The target is a small cysteine-rich CPXCG protein from Gammaproteobacteria, with the sequence: MNEERLDTRPIHCPYCNMPFELLVDASQGSHETWEDCPYCCAPIQLRIIVSPYDGELEDVLVGRDDEVL

The binder is a nanobody (VHH), and its starting sequence is: EVQLVESGGGVVQPGGSLRLSCAASGFDFSWSPLYWYRQAAGIERELIASITPGGNTGYVDSVKGRFTISRDNSENTMYLQMNSLRAEDTGLYYCAKEVVQINVGTGRVFIGLYWGQGTLVTVSS

Predicted starting complex, target first:
């Protein structure tokens, strides 16, 4: 019945350590992307991990733009 | 999950005092700006007081000098001391927490609020 597979994940910016939430659509599967920190504007690298077993959001790895995740 | 639970409401005479509490969990309390809102019957919720993580406070004119917002980061609790209560202060009082959300993949940033369920304050005329 509910159409969206949106999950929220609290994170801290790896540059300024300010907390905020990521709203993640797990239906896109595992992937890599980036978002700018809403406080310090630095580019945050994100690796979205979705379980192949049940399709649920499993983890979000967060790093600076020069880190290998 | 974020939880905000208000308490301390009740019935008081005009000129009386109440102290409201907001117990918080599920987030990094000490880094969060926090707010008190109230809602009288037939009116939209209105912001009445704010407090920054650093303890700086703001108030709307109608409560300045009568209400004091405070926070205790060690107890994850925010307070509203309400003095010199008036009939027009009657309403449902909510604590609220600001949330900044990024919609991943779109870059959209939303600034929203998580709300408690509210505590009723009645100032009998």
């Amino acid at each position: 019945m509910n159409e969206e597979r949106l999950d929220t994940r609290p994170i801290h910016c790896p540059y300024c350590n300010m907390p905020f939430e990521l709203l993640v659509d797990a239906s896109q599967g595992s992937h890599e992307t980036w978002e700018d920190c809403p406080y310090c504007c630095a580019p945050i690298q994100l690796r979205i991990i979705v379980s192949p077993y049940d399709g649920e959001l499993e983890d979000v790895l967060v790093g600076r733009d020069d880190e290998v995740l | 999950e974020v939880q905000l639970v208000e308490s301390g409401g009740g019935v008081v005479q005009p000129g009386g005092s109440l102290r409201l509490s907001c117990a918080a969990s599920g987030f990094d309390f000490s880094w969060s700006p926090l707010y008190w809102y109230r809602q009288a019957a037939g009116i939209e919720r209105e912001l009445i007081a704010s407090i920054t993580p650093g303890g700086n406070t703001g108030y709307v004119d109608s409560v300045k000098g009568r209400f004091t917002i405070s926070r205790d980061n060690s107890e994850n609790t925010m307070y509203l001391q309400m003095n010199s209560l008036r009939a027009e202060d009657t309403g449902l009082y909510y604590c609220a927490k600001e949330v900044v959300q990024i919609n991943v993949g779109t870059g959209r940033v939303f600034i929203g609020l998580y709300w408690g369920q509210g505590t009723l304050v009645t100032v009998s005329s």

The site lies mostly on strands, comprising the target's His12, Asn17 to Val24, Thr33, Glu35, Asp36 and Leu46, while loops add Cys16, Pro38 and Tyr39. Numbering runs sequentially along each chain and follows no antibody scheme. All structures and effects on binding described here come from computation, not experiment.

In the starting design, CDR3 pairs with a target strand: the binder's Val100, Ile102 and Val104 form backbone hydrogen bonds along the stretch from Glu21 to Leu23. From CDR1, Asp28 hydrogen-bonds to the target's His12, and Trp31 rests against His12, Asn17, Met18 and Pro19. Each design is made from, and compared with, the best so far, called the current lead.

The first design combines Q101N and G105N in CDR3. The binder's Gln101 hydrogen-bonds to the target's Glu21, and the backbone of Gly105 to Glu35. Predicted affinity is much lower, and no reliable binding pose emerges. The shorter amide may fall short of Glu21, or position 105 may need the flexibility of glycine.

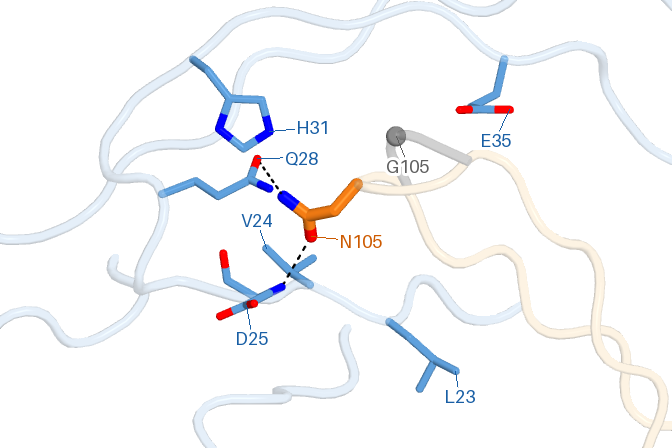
The G105N mutation is shown near the target's Leu23, Val24 and Glu35, with the old residue in gray, the new one in orange and the target in blue. Dashes in these pictures mark polar contacts in a single prediction; the text follows the consensus of the predictions, so the two can differ.

The next design pairs N103D with Y114L. The binder's Asn103 only grazes the target's Leu23 and Glu35, whereas Tyr114 lies against Glu21 and hydrogen-bonds to it. The pair is predicted to weaken binding greatly, leaving the pose uncertain. Leucine cannot supply the tyrosine's hydrogen bond, and aspartate brings negative charge to an acidic surface, so either could be responsible.

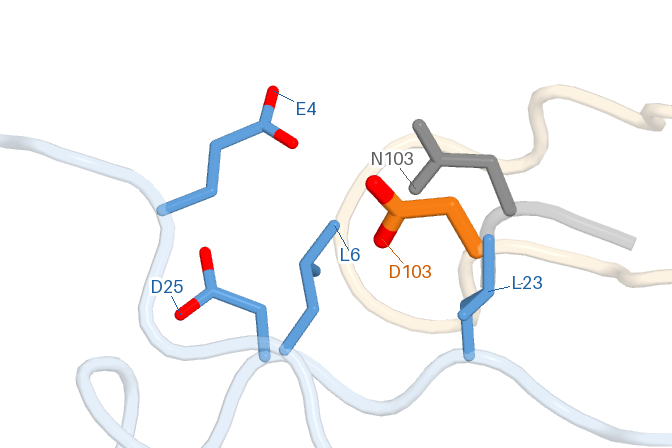
N103D is shown with the target's Glu4, Leu6, Leu23 and Asp25.

Q101V and V104L replace the glutamine that bonds to the target's Glu21 and the valine that sits among its Leu22, Leu23, Val24 and Leu46. Predicted affinity is higher, and this design becomes the current lead. Val101 packs against Glu21, while Leu104 keeps the backbone bond to Leu23 and contacts Leu22, Glu35 and Leu46. The binder's Pro33 now meets the target's Met18, although the hydrogen bonds from Gly105 and Tyr114 are lost. Valine favors an extended backbone and may steady the strand pairing at position 101, but neither mutation is tested alone.

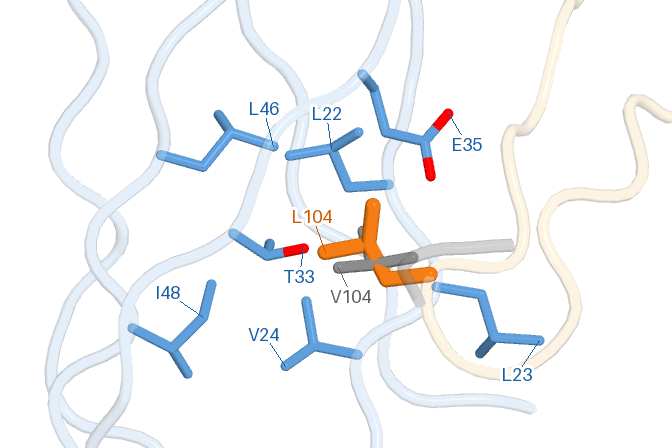
V104L is shown among the target's Leu22, Val24, Glu35 and Leu46.

P33F changes only that CDR1 proline resting on the target's Met18. It is predicted to strengthen binding and is carried forward. Phe33 merely brushes Met18 and Tyr39, but the binder's Val100 picks up contact with Tyr39, and Tyr114 recovers its hydrogen bond to Glu21. The benefit may therefore be indirect, arising from how the ring helps to seat CDR3.

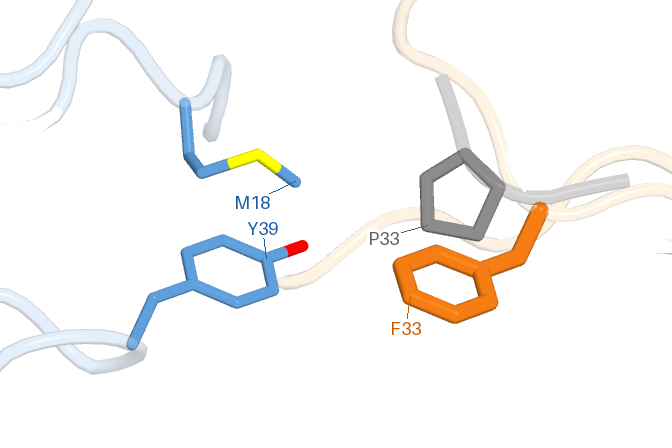
P33F is shown beside the target's Met18 and Tyr39.

V99W and V109L enlarge two CDR3 valines, the first lying against the target's Glu21 and the second just reaching Pro38. Predicted affinity is lower, so the current lead stands. Trp99 contacts the target's Leu6 instead, Leu109 settles on Pro38, and further packing appears at Thr8, Met18 and Tyr39. However, the binder's Tyr114 loses its hydrogen bond, suggesting that the added contacts do not repay the disturbance around Glu21.

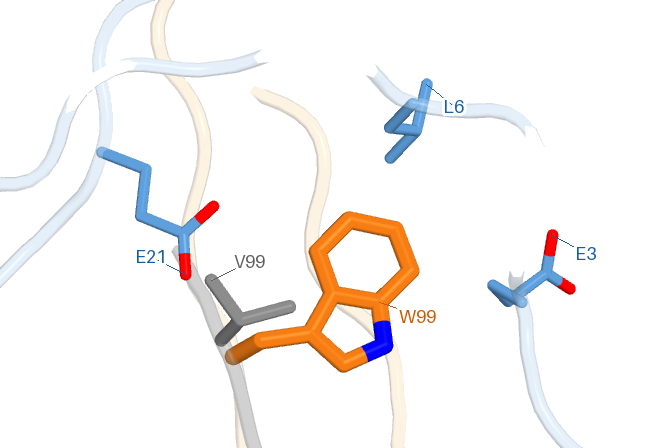
V99W is shown with the target's Glu3, Leu6 and Glu21.

F33I is then combined with V100G. The binder's Phe33 lightly touches the target's Met18 and Tyr39, while Val100 contacts Phe20, Pro38 and Tyr39 and pairs with the Glu21 backbone. The design has far lower predicted affinity and no dependable pose. Glycine removes a hydrophobic side chain and loosens the backbone, a plausible cause, though losing the phenylalanine may also matter.

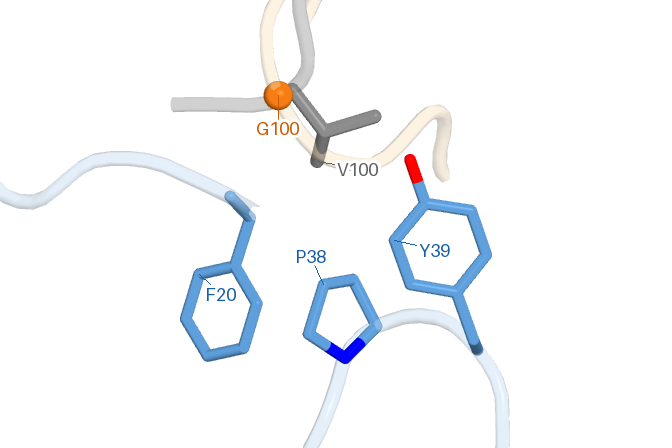
V100G is laid onto the current lead's pose beside the target's Phe20, Pro38 and Tyr39.

D28F and L113F put aromatic rings in place of Asp28, which hydrogen-bonds to the target's His12, and Leu113, a CDR3 residue with no lasting target contact. Together they are predicted to weaken binding. Phe28 lies against His12 and Pro19, Phe113 does not engage the target, and the binder's Phe110 gains contact with Leu23. Nonpolar packing may be a poor substitute for the polar bond to histidine.

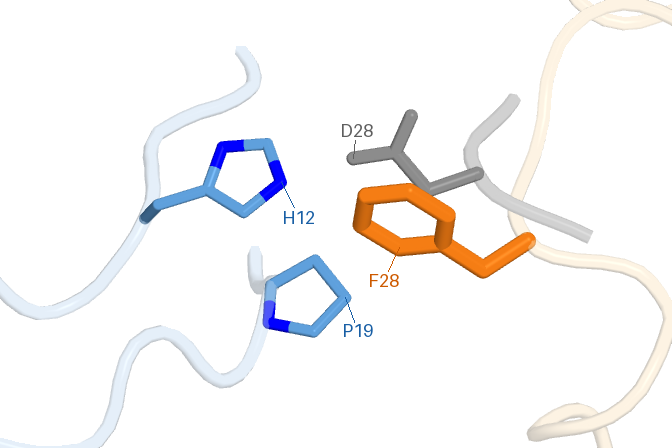
D28F is shown with the target's His12 and Pro19.

D28K and E98R reverse two binder charges, at the partner of the target's His12 and at a CDR3 glutamate on the fringe of Tyr39. Here predicted affinity is much lower, and the nanobody cannot be placed with confidence. Although the target is acidic overall, local chemistry may count for more, since lysine cannot accept a hydrogen bond as aspartate can and arginine may unsettle the base of the loop.

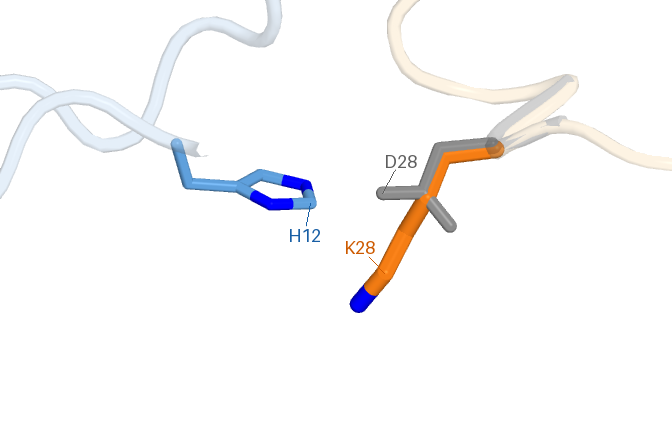
D28K is laid onto the current lead's pose next to the target's His12.

I102Y alters a single CDR3 residue, which contacts the target's Phe20, Glu35 and Pro38 and makes backbone bonds to Glu21 and Leu23. This mutation alone is predicted to weaken binding severely, and no convincing pose remains. The space probably suits a compact, branched hydrocarbon, and a long ring with a polar tip may not fit without prying the paired strands apart.

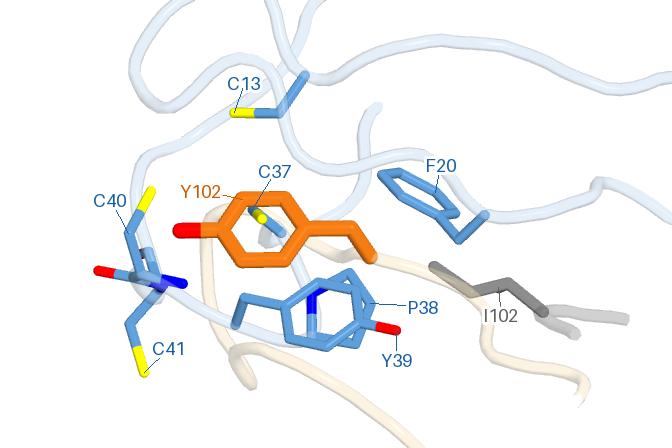
I102Y is overlaid on the current lead's pose near the target's Phe20, Cys37, Pro38 and Tyr39.

V101N and N103M change the residues flanking that isoleucine, which in the current lead rest on the target's Glu21 and Leu23, respectively. Predicted affinity is far lower, with no trustworthy pose. Both designs containing Asn101 fare badly, consistent with asparagine's low preference for strands, but each carries another mutation that could share the blame.

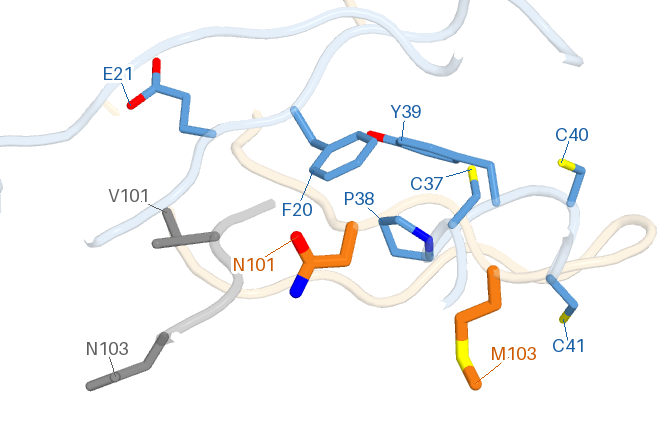
V101N and N103M are overlaid on the current lead's pose with the target's Phe20, Glu21 and Pro38.

L104V restores valine where leucine contacts the target's Leu22, Glu35 and Leu46, and L113N makes a position without steady target contact polar. The combination is predicted to strengthen binding and becomes the current lead. Val104 again nestles against Leu22, Leu23, Val24 and Leu46, and the Gly105 backbone regains its bond to Glu35. Meanwhile the binder's Val100 and Asn103 give up their packing on Tyr39 and Leu23. The smaller side chain seems to fit this hydrophobic patch better, which would point to Q101V as the source of the earlier gain, although an indirect contribution from Asn113 cannot be excluded.

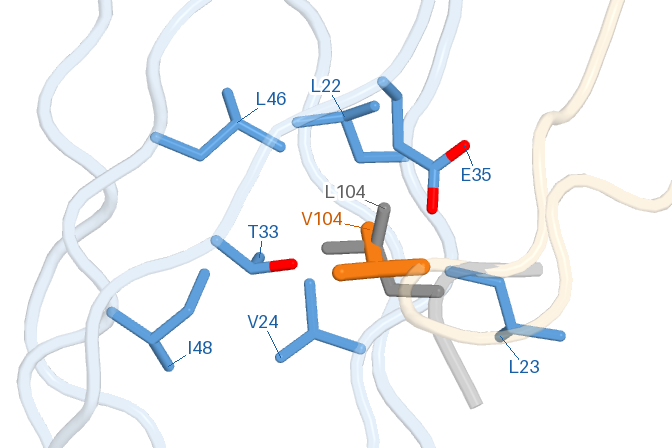
L104V is shown among the target's Leu22, Leu23, Val24 and Leu46.

G107L and Y114F add a side chain to a CDR3 glycine that skims the target's Glu35 and remove the hydroxyl from the tyrosine bonded to Glu21. The result is a much lower predicted affinity. Neither new residue holds a steady target contact, though the binder's Ile102 gains one with Leu22. The hydroxyl may be what keeps the ring against Glu21, and leucine could also strain the loop.

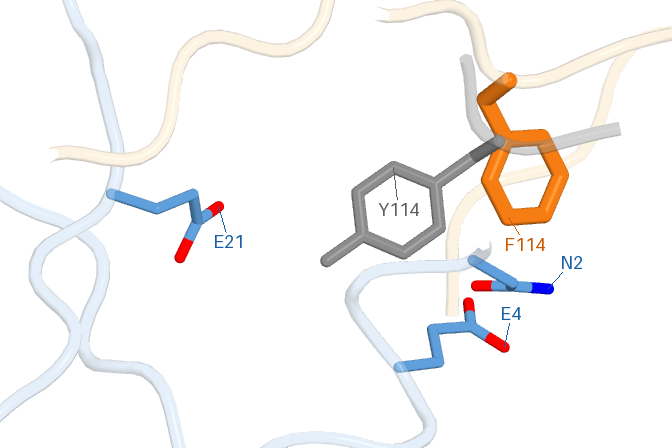
Y114F is shown with the target's Asn2, Glu4 and Glu21.

I102H and T106Y replace the isoleucine lodged against the target's Phe20, Glu35 and Pro38 and a CDR3 threonine that scarcely reaches Glu35. They are predicted to weaken binding sharply, and the complex has no well-defined pose. A polar ring at position 102 probably fits poorly, as tyrosine appears to, but the effect of T106Y cannot be separated.

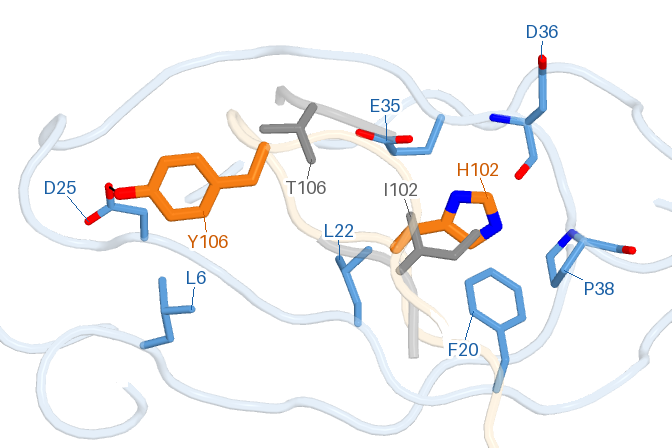
I102H and T106Y are shown with the target's Phe20, Leu22, Glu35 and Pro38.

Another design joins D28L to I102Y, changing both the aspartate bonded to the target's His12 and the isoleucine against Phe20 and Pro38. Predicted affinity is again far lower, without a reliable pose. Tyr102 is damaging alone and could account for this, while Leu28 also removes the carboxylate that pairs with the histidine.

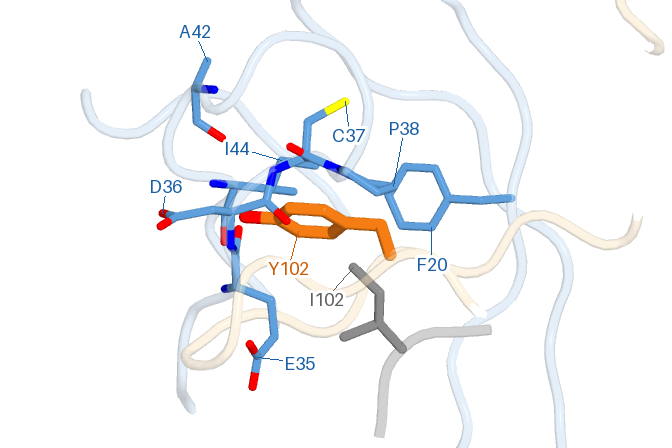
I102Y is laid onto the current lead's pose among the target's Phe20, Glu35, Pro38 and Ile44.

G107T and Y114W return to the glycine at the edge of the target's Glu35 and the tyrosine that packs against and bonds to Glu21. This pair is predicted to weaken binding. Thr107 forms a hydrogen bond to Glu35, but Trp114 makes only glancing contact with Glu21. The indole apparently cannot reproduce the tyrosine's geometry, and the new bond does not seem to compensate.

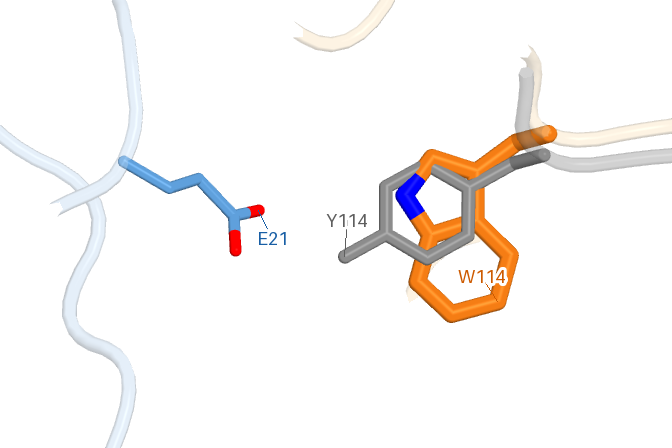
Y114W is shown beside the target's Glu21.

I102W and Y114I alter the binder's contact with the target's Phe20, Glu35 and Pro38 together with its tyrosine bond to Glu21. Predicted affinity is much lower, and the binding pose is unresolved. Tryptophan is probably too bulky for position 102, and the isoleucine side chain at 114 offers no hydrogen bond.

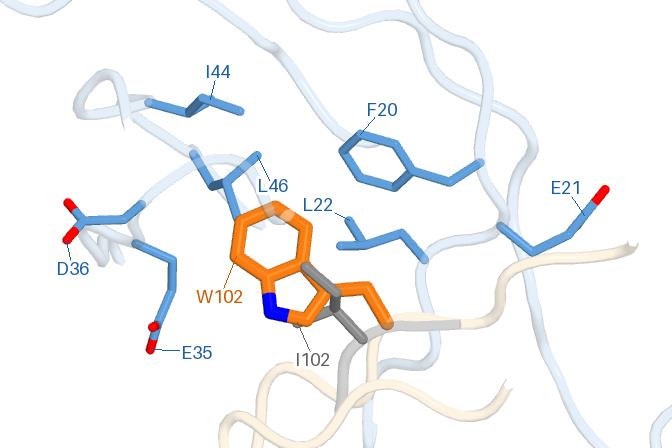
I102W is shown among the target's Phe20, Leu22, Glu35 and Leu46.

E98D shortens the glutamate that grazes the target's Tyr39, and V100N replaces the valine that contacts Pro38 and pairs with the Glu21 backbone. The mutations are predicted to weaken binding greatly. Asn100 keeps both interactions and adds a hydrogen bond to Tyr39, but Asp98 has no steady contact and the binder's Tyr114 stops packing against Glu21. These modest shifts do not fully explain so large a loss, though burying an amide in place of valine may be costly.

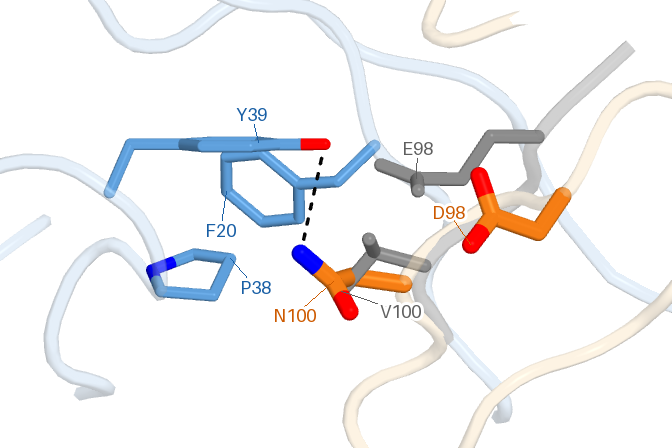
V100N and E98D are shown with the target's Phe20, Pro38 and Tyr39.

The best design overall carries P33F, Q101V and L113N, with position 104 back at its starting valine. Its predicted affinity is far higher than that of the starting design, and its interface is modelled with moderate confidence. Its sequence is: EVQLVESGGGVVQPGGSLRLSCAASGFDFSWSFLYWYRQAAGIERELIASITPGGNTGYVDSVKGRFTISRDNSENTMYLQMNSLRAEDTGLYYCAKEVVVINVGTGRVFIGNYWGQGTLVTVSS

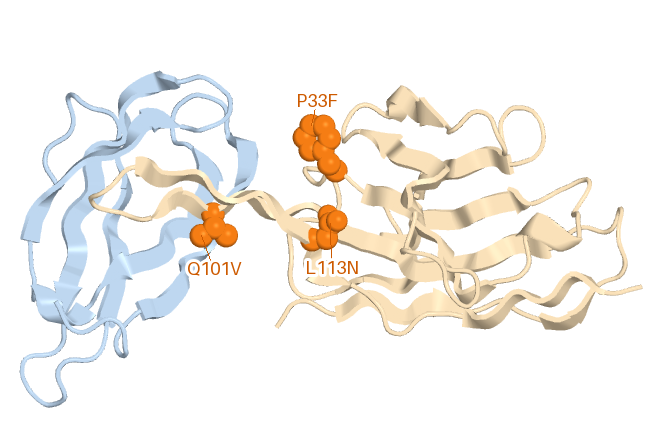
The final complex is shown with the target in pale blue, the binder in pale orange and the side chains that differ from the start as orange spheres.

For this target, the predictions favor a CDR3 that pairs backbone to backbone with the strand from Glu21 to Leu23 and presents compact, branched hydrophobic side chains. The binder's Val100 meets the target's Pro38, Ile102 fits against Phe20, Glu35 and Pro38, and Val104 covers the patch around Leu22 and Leu46, with the Gly105 backbone bonding to Glu35. The target's Glu21 is flanked by the binder's Val99 and Val101 and takes a hydrogen bond from Tyr114. In CDR1, the favored arrangement has Asp28 facing the target's His12, Trp31 over Asn17 to Pro19, and phenylalanine at 33, the only gain isolated by a single mutation.

The clearest thing to avoid is a ring at binder position 102. On the less direct evidence of paired mutations, the predictions also disfavor glycine or asparagine at 100, asparagine at 101, and replacement of Asp28 or Tyr114. Extra contacts do not raise predicted affinity in the designs that gain them by giving up those two polar side chains.